# Nanobody substitutions against an archaeal CRM domain-containing protein

The target is a CRM domain-containing protein from Archaea: MMDKVVLGRLALDIPVSVQVGKNGISDALLKELGILLKKRKLIKVRLLRSFLGTSEKKETIEHLATVTQSQVVFARGNTFALYREKL

Starting nanobody, numbered sequentially along the chain: EVKLVESGGGLVQPGGSLRLSCAASGSGQYPIRMGWYRQTPGKQRDLVADIGLRGSANYGDSVKGRFTISRDNTKNTVYLQMNSLKPEDTAVYYCYGRVNADNEYWGQGTQVTVSS

Backbone model:
């Protein structure tokens, strides 16, 4: 199991793979996240302002990690990274 | 395109209880915040309660301690348990859901009447 601090540093250097916009949290978004986590284990996500005000950001990030069975390893501004150790 | 369907309203005596439900359906979207506002004729809608994806809840001052909001994300449904009801709780209760920064969805409203 790779250390969260190491994963957070690795996340700095990868591109954003998924953006969450006006369609919000949807079945299509969750499917896309699941597919990418299976392929890459570590992905970076950006929350667009069309989706979210500031007050729900933390709760949303934690929810997405929970429902995709992943962990948050990096969060800065409107960008966060998810890691799934096992498929 | 999210559709909100409320149920559970009705007539109840003071001191009684009701449980409201609101199911979100349609476009496969999950509102980041759901809850209820209420309105009496000639007045603006007032917040009753709302709740986020992981259970963070807000309550209007007049209902704190009497009403409890909860959420079941597997059913995309929010519940409002209303205890110790008073005549001043009489209103149309509207379910509310927000899926993004700009778009809000509202239900048709359900009447709650508290009267002897």
């Amino acid at each position: 199991m790779m250390d969260k601090v190491v994963l957070g540093r690795l996340a700095l250097d990868i591109p954003v793979s998924v953006q969450v916009g006006k369609n919000g949290i949807s079945d299509a978004l969750l499917k896309e996240l699941g597919i990418l986590l299976k392929k890459r284990k570590l992905i970076k996500v950006r929350l667009l302002r069309s989706f979210l005000g500031t007050s729900e950001k933390k709760e949303t990030i934690e929810h997405l990690a929970t429902v995709t069975q992943s962990q948050v390893v990096f969060a800065r501004g409107n960008t966060f990274a998810l890691y799934r150790e096992k498929l | 395109e999210v559709k909100l369907v409320e149920s559970g309203g009705g007539l109840v005596q003071p001191g009684g209880s009701l449980r409201l439900s609101c199911a979100a359906s349609g476009s496969g979207q999950y509102p980041i915040r759901m809850g209820w506002y209420r309105q009496t004729p000639g007045k603006q809608r007032d917040l009753v309660a709302d709740i986020g994806l992981r259970g963070s809840a807000n309550y209007g001052d007049s209902v704190k301690g009497r009403f409890t909001i909860s959420r079941d994300n597997t059913k995309n449904t929010v519940y409002l348990q209303m205890n110790s009801l008073k005549p001043e709780d009489t209103a149309v209760y509207y379910c509310y859901g927000r899926v993004n920064a700009d778009n809000e969805y509202w239900g048709q409203g359900t009447q709650v009447t508290v009267s002897s």

All structures and binding outcomes here are predictions, with no affinity measurements behind them.

## Y30L/I32W

Y30L/I32W makes predicted binding far weaker than in the starting design, which serves as the template. In the template's CDR1, Y30 lies along target I25, S26 and D27 and hydrogen-bonds to D27, while I32 rests against target I25, F51 and E56. Leucine lacks a hydroxyl and tryptophan may be too bulky, but the mutant has no reliable modelled pose to check this against.

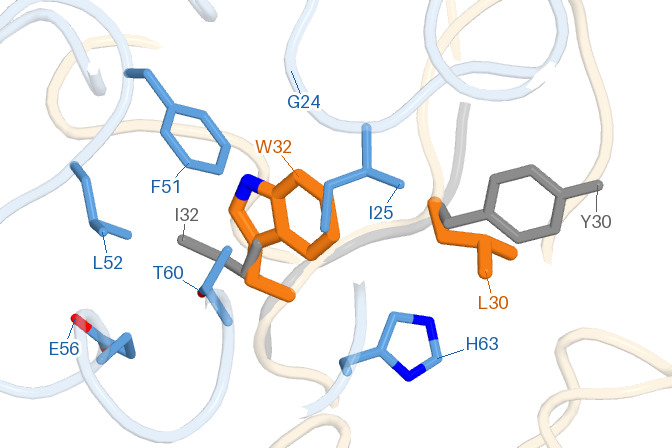
Y30L/I32W laid onto the template's pose, with old side chains gray, new ones orange, and target residues including I25, F51 and E56 blue. Dashes in these pictures mark polar contacts in a single prediction; the text follows the consensus of the predictions, so the two can differ.

## Y30H/L53N

With Y30H/L53N, predicted affinity decreases sharply. Template L53, in CDR2, covers E59, T60 and H63 on a target helix. Both replacements offer less nonpolar surface, which may be why the mutant finds no convincing placement.

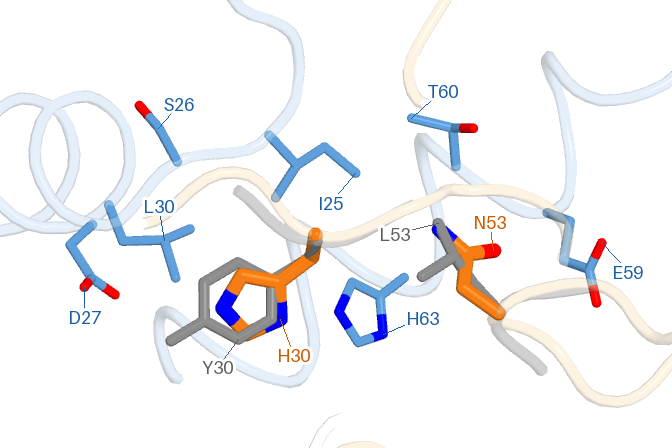
Y30H/L53N overlaid on the template's pose, near target I25, D27, T60 and H63.

## Y30W/L53W

The Y30W/L53W mutant comes out far behind in the prediction. Its binding mode is uncertain. Tryptophan supplies ample nonpolar surface, so shape may be the difficulty, either beside target I25 to D27 or against target T60 and H63.

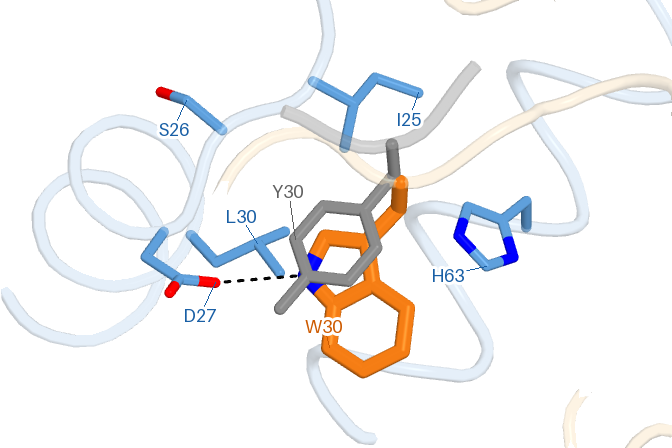
Y30W with target I25, S26, D27, L30 and H63.

## Y30R/I32S/R98P

Y30R/I32S/R98P is predicted to be strongly deleterious. It replaces the CDR1 packing side chains with polar ones and removes the charge that lets R98, in CDR3, form a salt bridge with target E56. Proline may also distort the loop. No dependable complex emerges, and the effects cannot be separated.

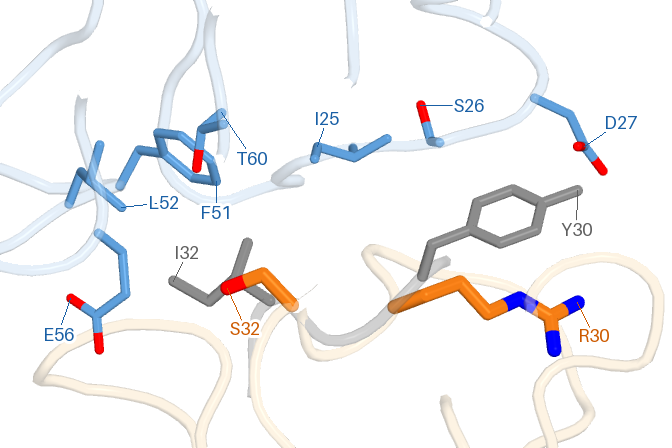
Y30R and I32S placed on the template's pose, beside target I25, D27 and F51.

## I32T/N100D

Predicted binding is much weaker for I32T/N100D. In the template, I32 and N100 both contact target F51, and N100 hydrogen-bonds to the backbone of target K22. The mutant cannot be placed with confidence; plausibly threonine is too polar for this patch, or aspartate misses the amide's ability to donate a hydrogen bond.

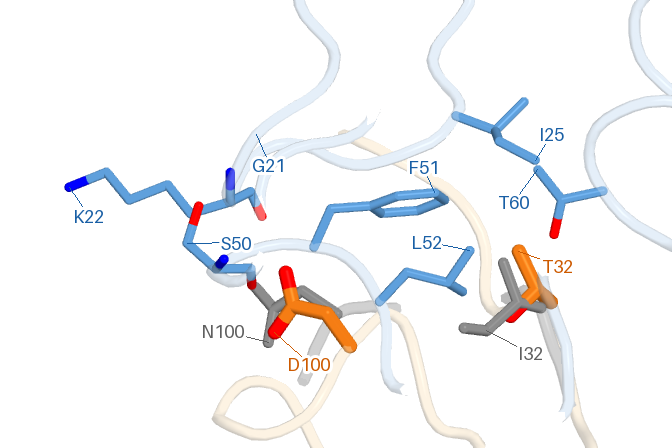
I32T/N100D superimposed on the template's pose, with target K22, I25 and F51.

## N100S/A101N

On introducing N100S/A101N, predicted affinity increases greatly. S100 keeps the contacts with target K22 and F51 and adds a hydrogen bond to the backbone of target S50. N101 preserves alanine's main-chain pairing with target S50 and F51, and its side chain bonds to the backbone of target R49.

Nearby, binder V99 now meets target N23, and binder D102 pairs backbones with target S50. Compact polar side chains seem to suit these target loops, whose main chain is available for hydrogen bonding. This mutant becomes the template.

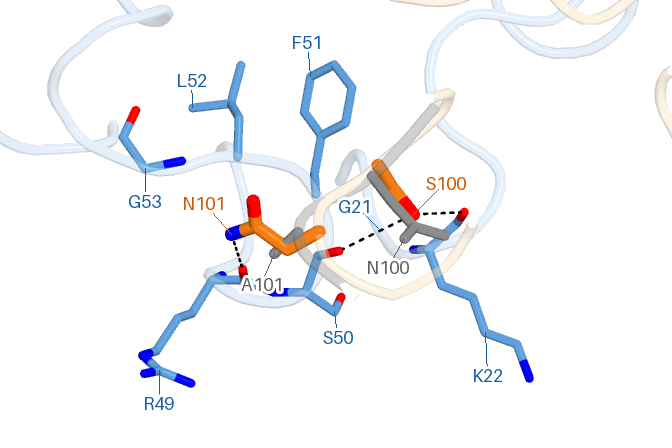
N100S/A101N with target K22, R49, S50, F51 and L52.

## I32K/G52N/R98K

I32K/G52N/R98K falls far behind the new template in the prediction. It puts a charge where I32 meets target F51, adds a side chain where G52 only grazes target E59, and changes the salt-bridge partner of target E56. Burying K32 is a plausible cost, though no trustworthy pose supports that inference.

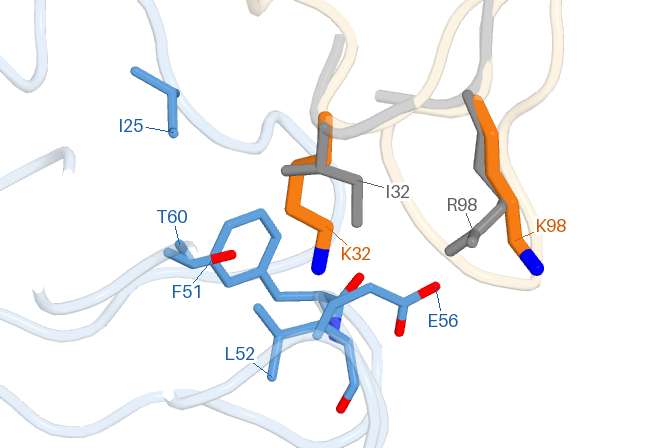
I32K and R98K set on the template's pose, near target I25, F51 and E56.

## N101A/D102N

For N101A/D102N, predicted binding is weaker. A101 retains main-chain pairing with target S50 and F51 but cannot bond to target R49 as asparagine does. N102 loses the backbone bond to target S50, and binder L53 loses its packing against target T60. The result suggests that the CDR3 hydrogen-bond network matters, without isolating either substitution.

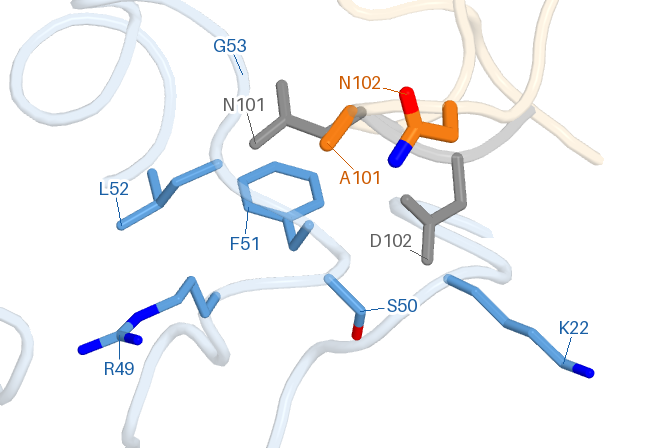
N101A/D102N beside target K22, R49, S50 and F51.

## Q29I/R98K

Q29I/R98K is predicted to be beneficial, and both substitutions enter the template. Q29's hydrogen bond to the backbone of target N23 gives way to glancing contact between I29 and target N23, I25 and S26. K98 keeps the salt bridge with target E56. These contacts do not explain the gain, but they suggest that R98K alone was not the problem in I32K/G52N/R98K.

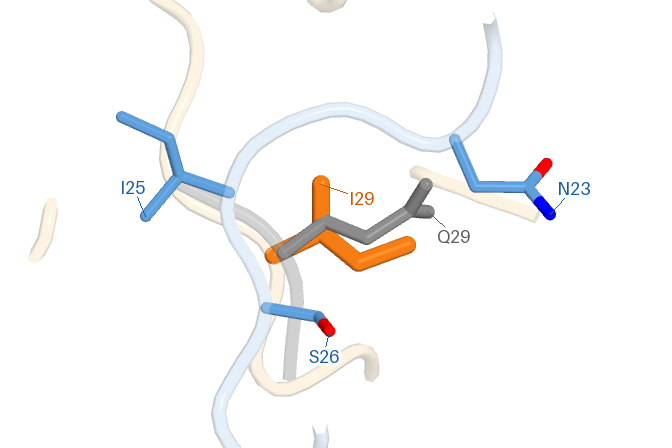
Q29I with target N23, I25 and S26.

## G52Q/R54G/G55D

The G52Q/R54G/G55D mutant comes out ahead in the prediction and becomes the template. Where glycine hardly reaches the target helix, Q52 lies against E56 and E59 and hydrogen-bonds to the backbone of target S55. Binder R33 gains a hydrogen bond to target S55 and a salt bridge with target E56, while binder I32 regains contact with target I25.

There are apparent costs. G54 keeps a backbone bond to target E59 but gives up arginine's packing, its salt bridge with target E62 and its bond to target T66. D55 trades a backbone bond to target E59 for a close approach of like charges, and binder L53 loses its own bond to that residue. The new contacts presumably outweigh these losses.

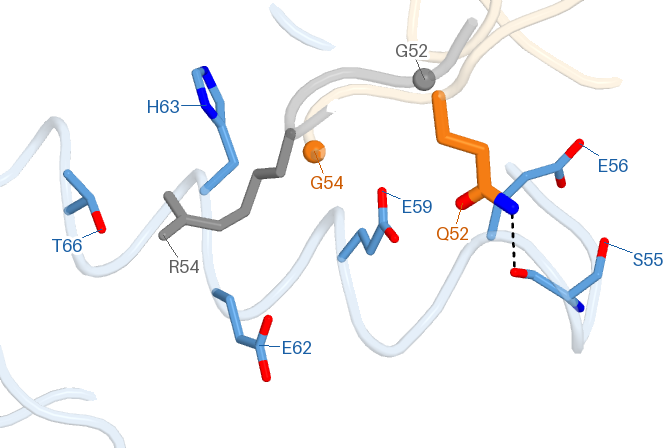
G52Q and R54G with target S55, E56, E59, E62 and T66.

## G28D/R33N/S56P

By the model, G28D/R33N/S56P is far less likely to bind. In the template, G28 pairs backbones with target D27, R33 forms a salt bridge with target E56, and S56 bonds to target E59 through both backbone and side chain. The mutant's pose is unresolved, but repulsion from target D27, the missing positive charge and proline's lack of hydrogen-bond donors could each contribute.

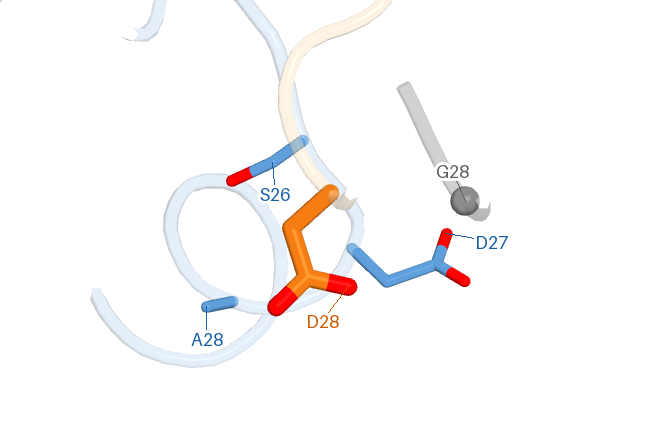
G28D laid onto the template's pose, beside target S26, D27 and A28.

## Q52G/S100N/N101A

Q52G/S100N/N101A restores starting residues, and predicted affinity decreases steeply. The side-chain hydrogen bonds to the target backbone at R49, S50, L52 and S55 disappear, and binder I32 loses packing against target I25, L52 and E56. Main-chain pairing at binder position 101 survives, so the side chains at these positions appear, as a group, to add much to it.

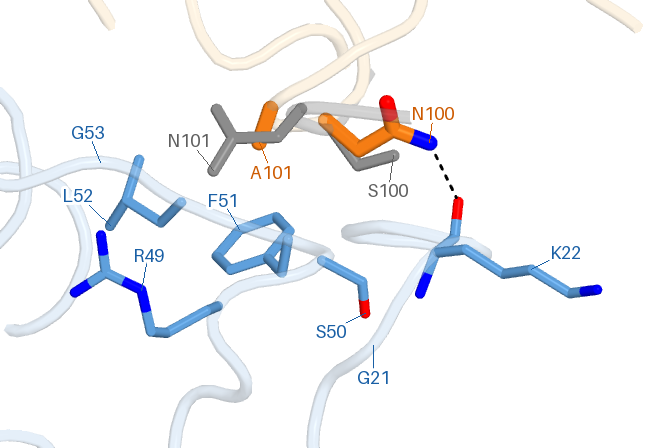
S100N and N101A with target K22, R49, S50 and L52.

## R33H/L53T

R33H/L53T leaves predicted binding far weaker. Neither new residue holds a steady contact, whereas R33 engages target S55 and E56 and L53 covers target T60 and H63. Binder I32 and Q52 lose contacts too. Histidine probably lacks the necessary reach and charge, or threonine the nonpolar bulk.

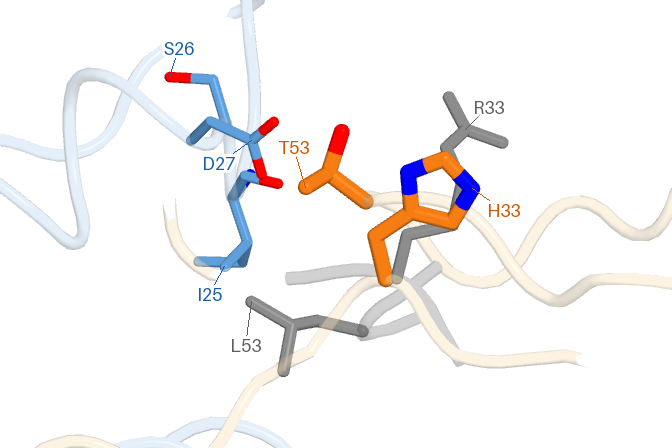
R33H/L53T with the template laid onto the mutant's pose, showing target I25, S26 and D27.

## R33Y/V99N/S100H

The prediction puts R33Y/V99N/S100H far behind the template. Tyrosine cannot reproduce R33's salt bridge with target E56, and histidine may crowd the site of S100 against target K22 and F51. V99 only brushes the target to begin with. Without a credible pose, these explanations remain tentative.

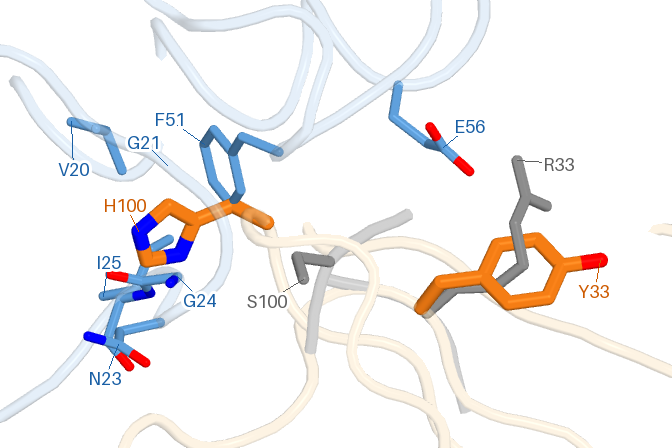
R33Y and S100H overlaid on the template's pose, near target G21, N23, F51 and E56.

## S100Y/N101S

S100Y/N101S is predicted to be highly deleterious. No well-defined complex results. A tyrosine ring may not fit where S100 bonds to the backbone of target K22 and S50, and serine may be too short to copy N101's bonds to target R49 and L52.

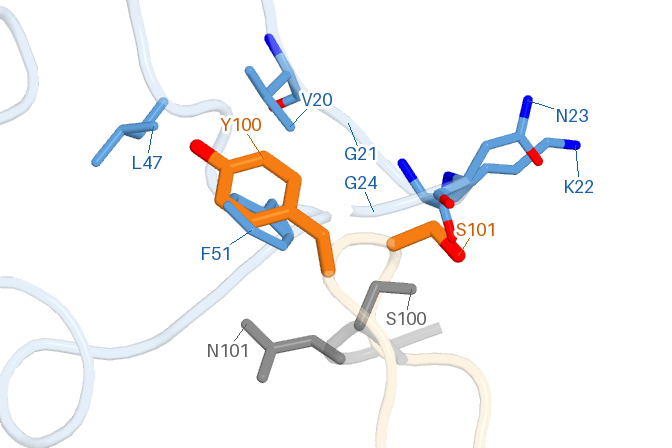
S100Y/N101S placed on the template's pose, with target G21, K22, L47 and F51.

## Y30F/G54D/S56G

With Y30F/G54D/S56G, predicted affinity decreases greatly. F30 keeps the packing along target I25 to D27 but loses the hydrogen bond to D27. G56 loses serine's bonds to target E59. D54 gains a bond to target H63, yet brings more negative charge close to target E59, and binder Q52 loses its bond to target S55. Lost hydrogen bonds and repulsion probably share responsibility.

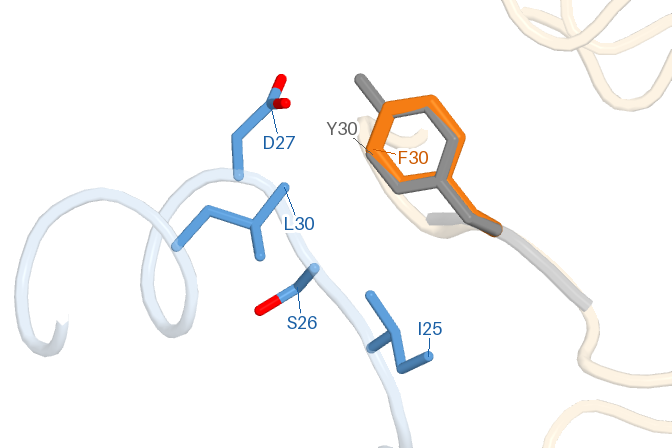
Y30F beside target I25, S26, D27 and L30.

## Q29I/G52Q/R54G/G55D/R98K/N100S/A101N

The last template is the best design overall, with a confidently modelled interface and far stronger predicted binding than the start: EVKLVESGGGLVQPGGSLRLSCAASGSGIYPIRMGWYRQTPGKQRDLVADIQLGDSANYGDSVKGRFTISRDNTKNTVYLQMNSLKPEDTAVYYCYGKVSNDNEYWGQGTQVTVSS

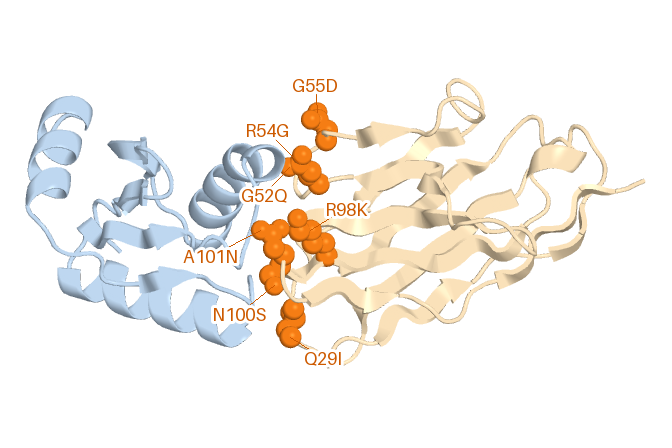
The whole final complex, with the target pale blue, the binder pale orange and side chains that differ from the start as orange spheres.

## What the predictions favor

Against the target loops at K22 and R49 to L52, the predictions favor compact polar residues that hydrogen-bond to the main chain: binder S100 and N101, supported by D102. Along the target helix, they favor positive side chains at binder 33 and 98 facing target E56, with binder Q52 and S56 bonding to target S55 and E59 respectively. Packing comes from binder Y30, whose hydroxyl also reaches target D27, and from medium-sized aliphatic residues, I32 against target F51 and L53 against target T60 and H63.

The predictions disfavor mutants with polar or very bulky residues at binder 32 or 53, rings at 100, or replacements for Y30, R33 or S56. Negative charge near target E59 calls for caution, although binder D55 is tolerated alongside Q52 and G54. Every mutant combines substitutions, so these preferences for individual positions remain inferences.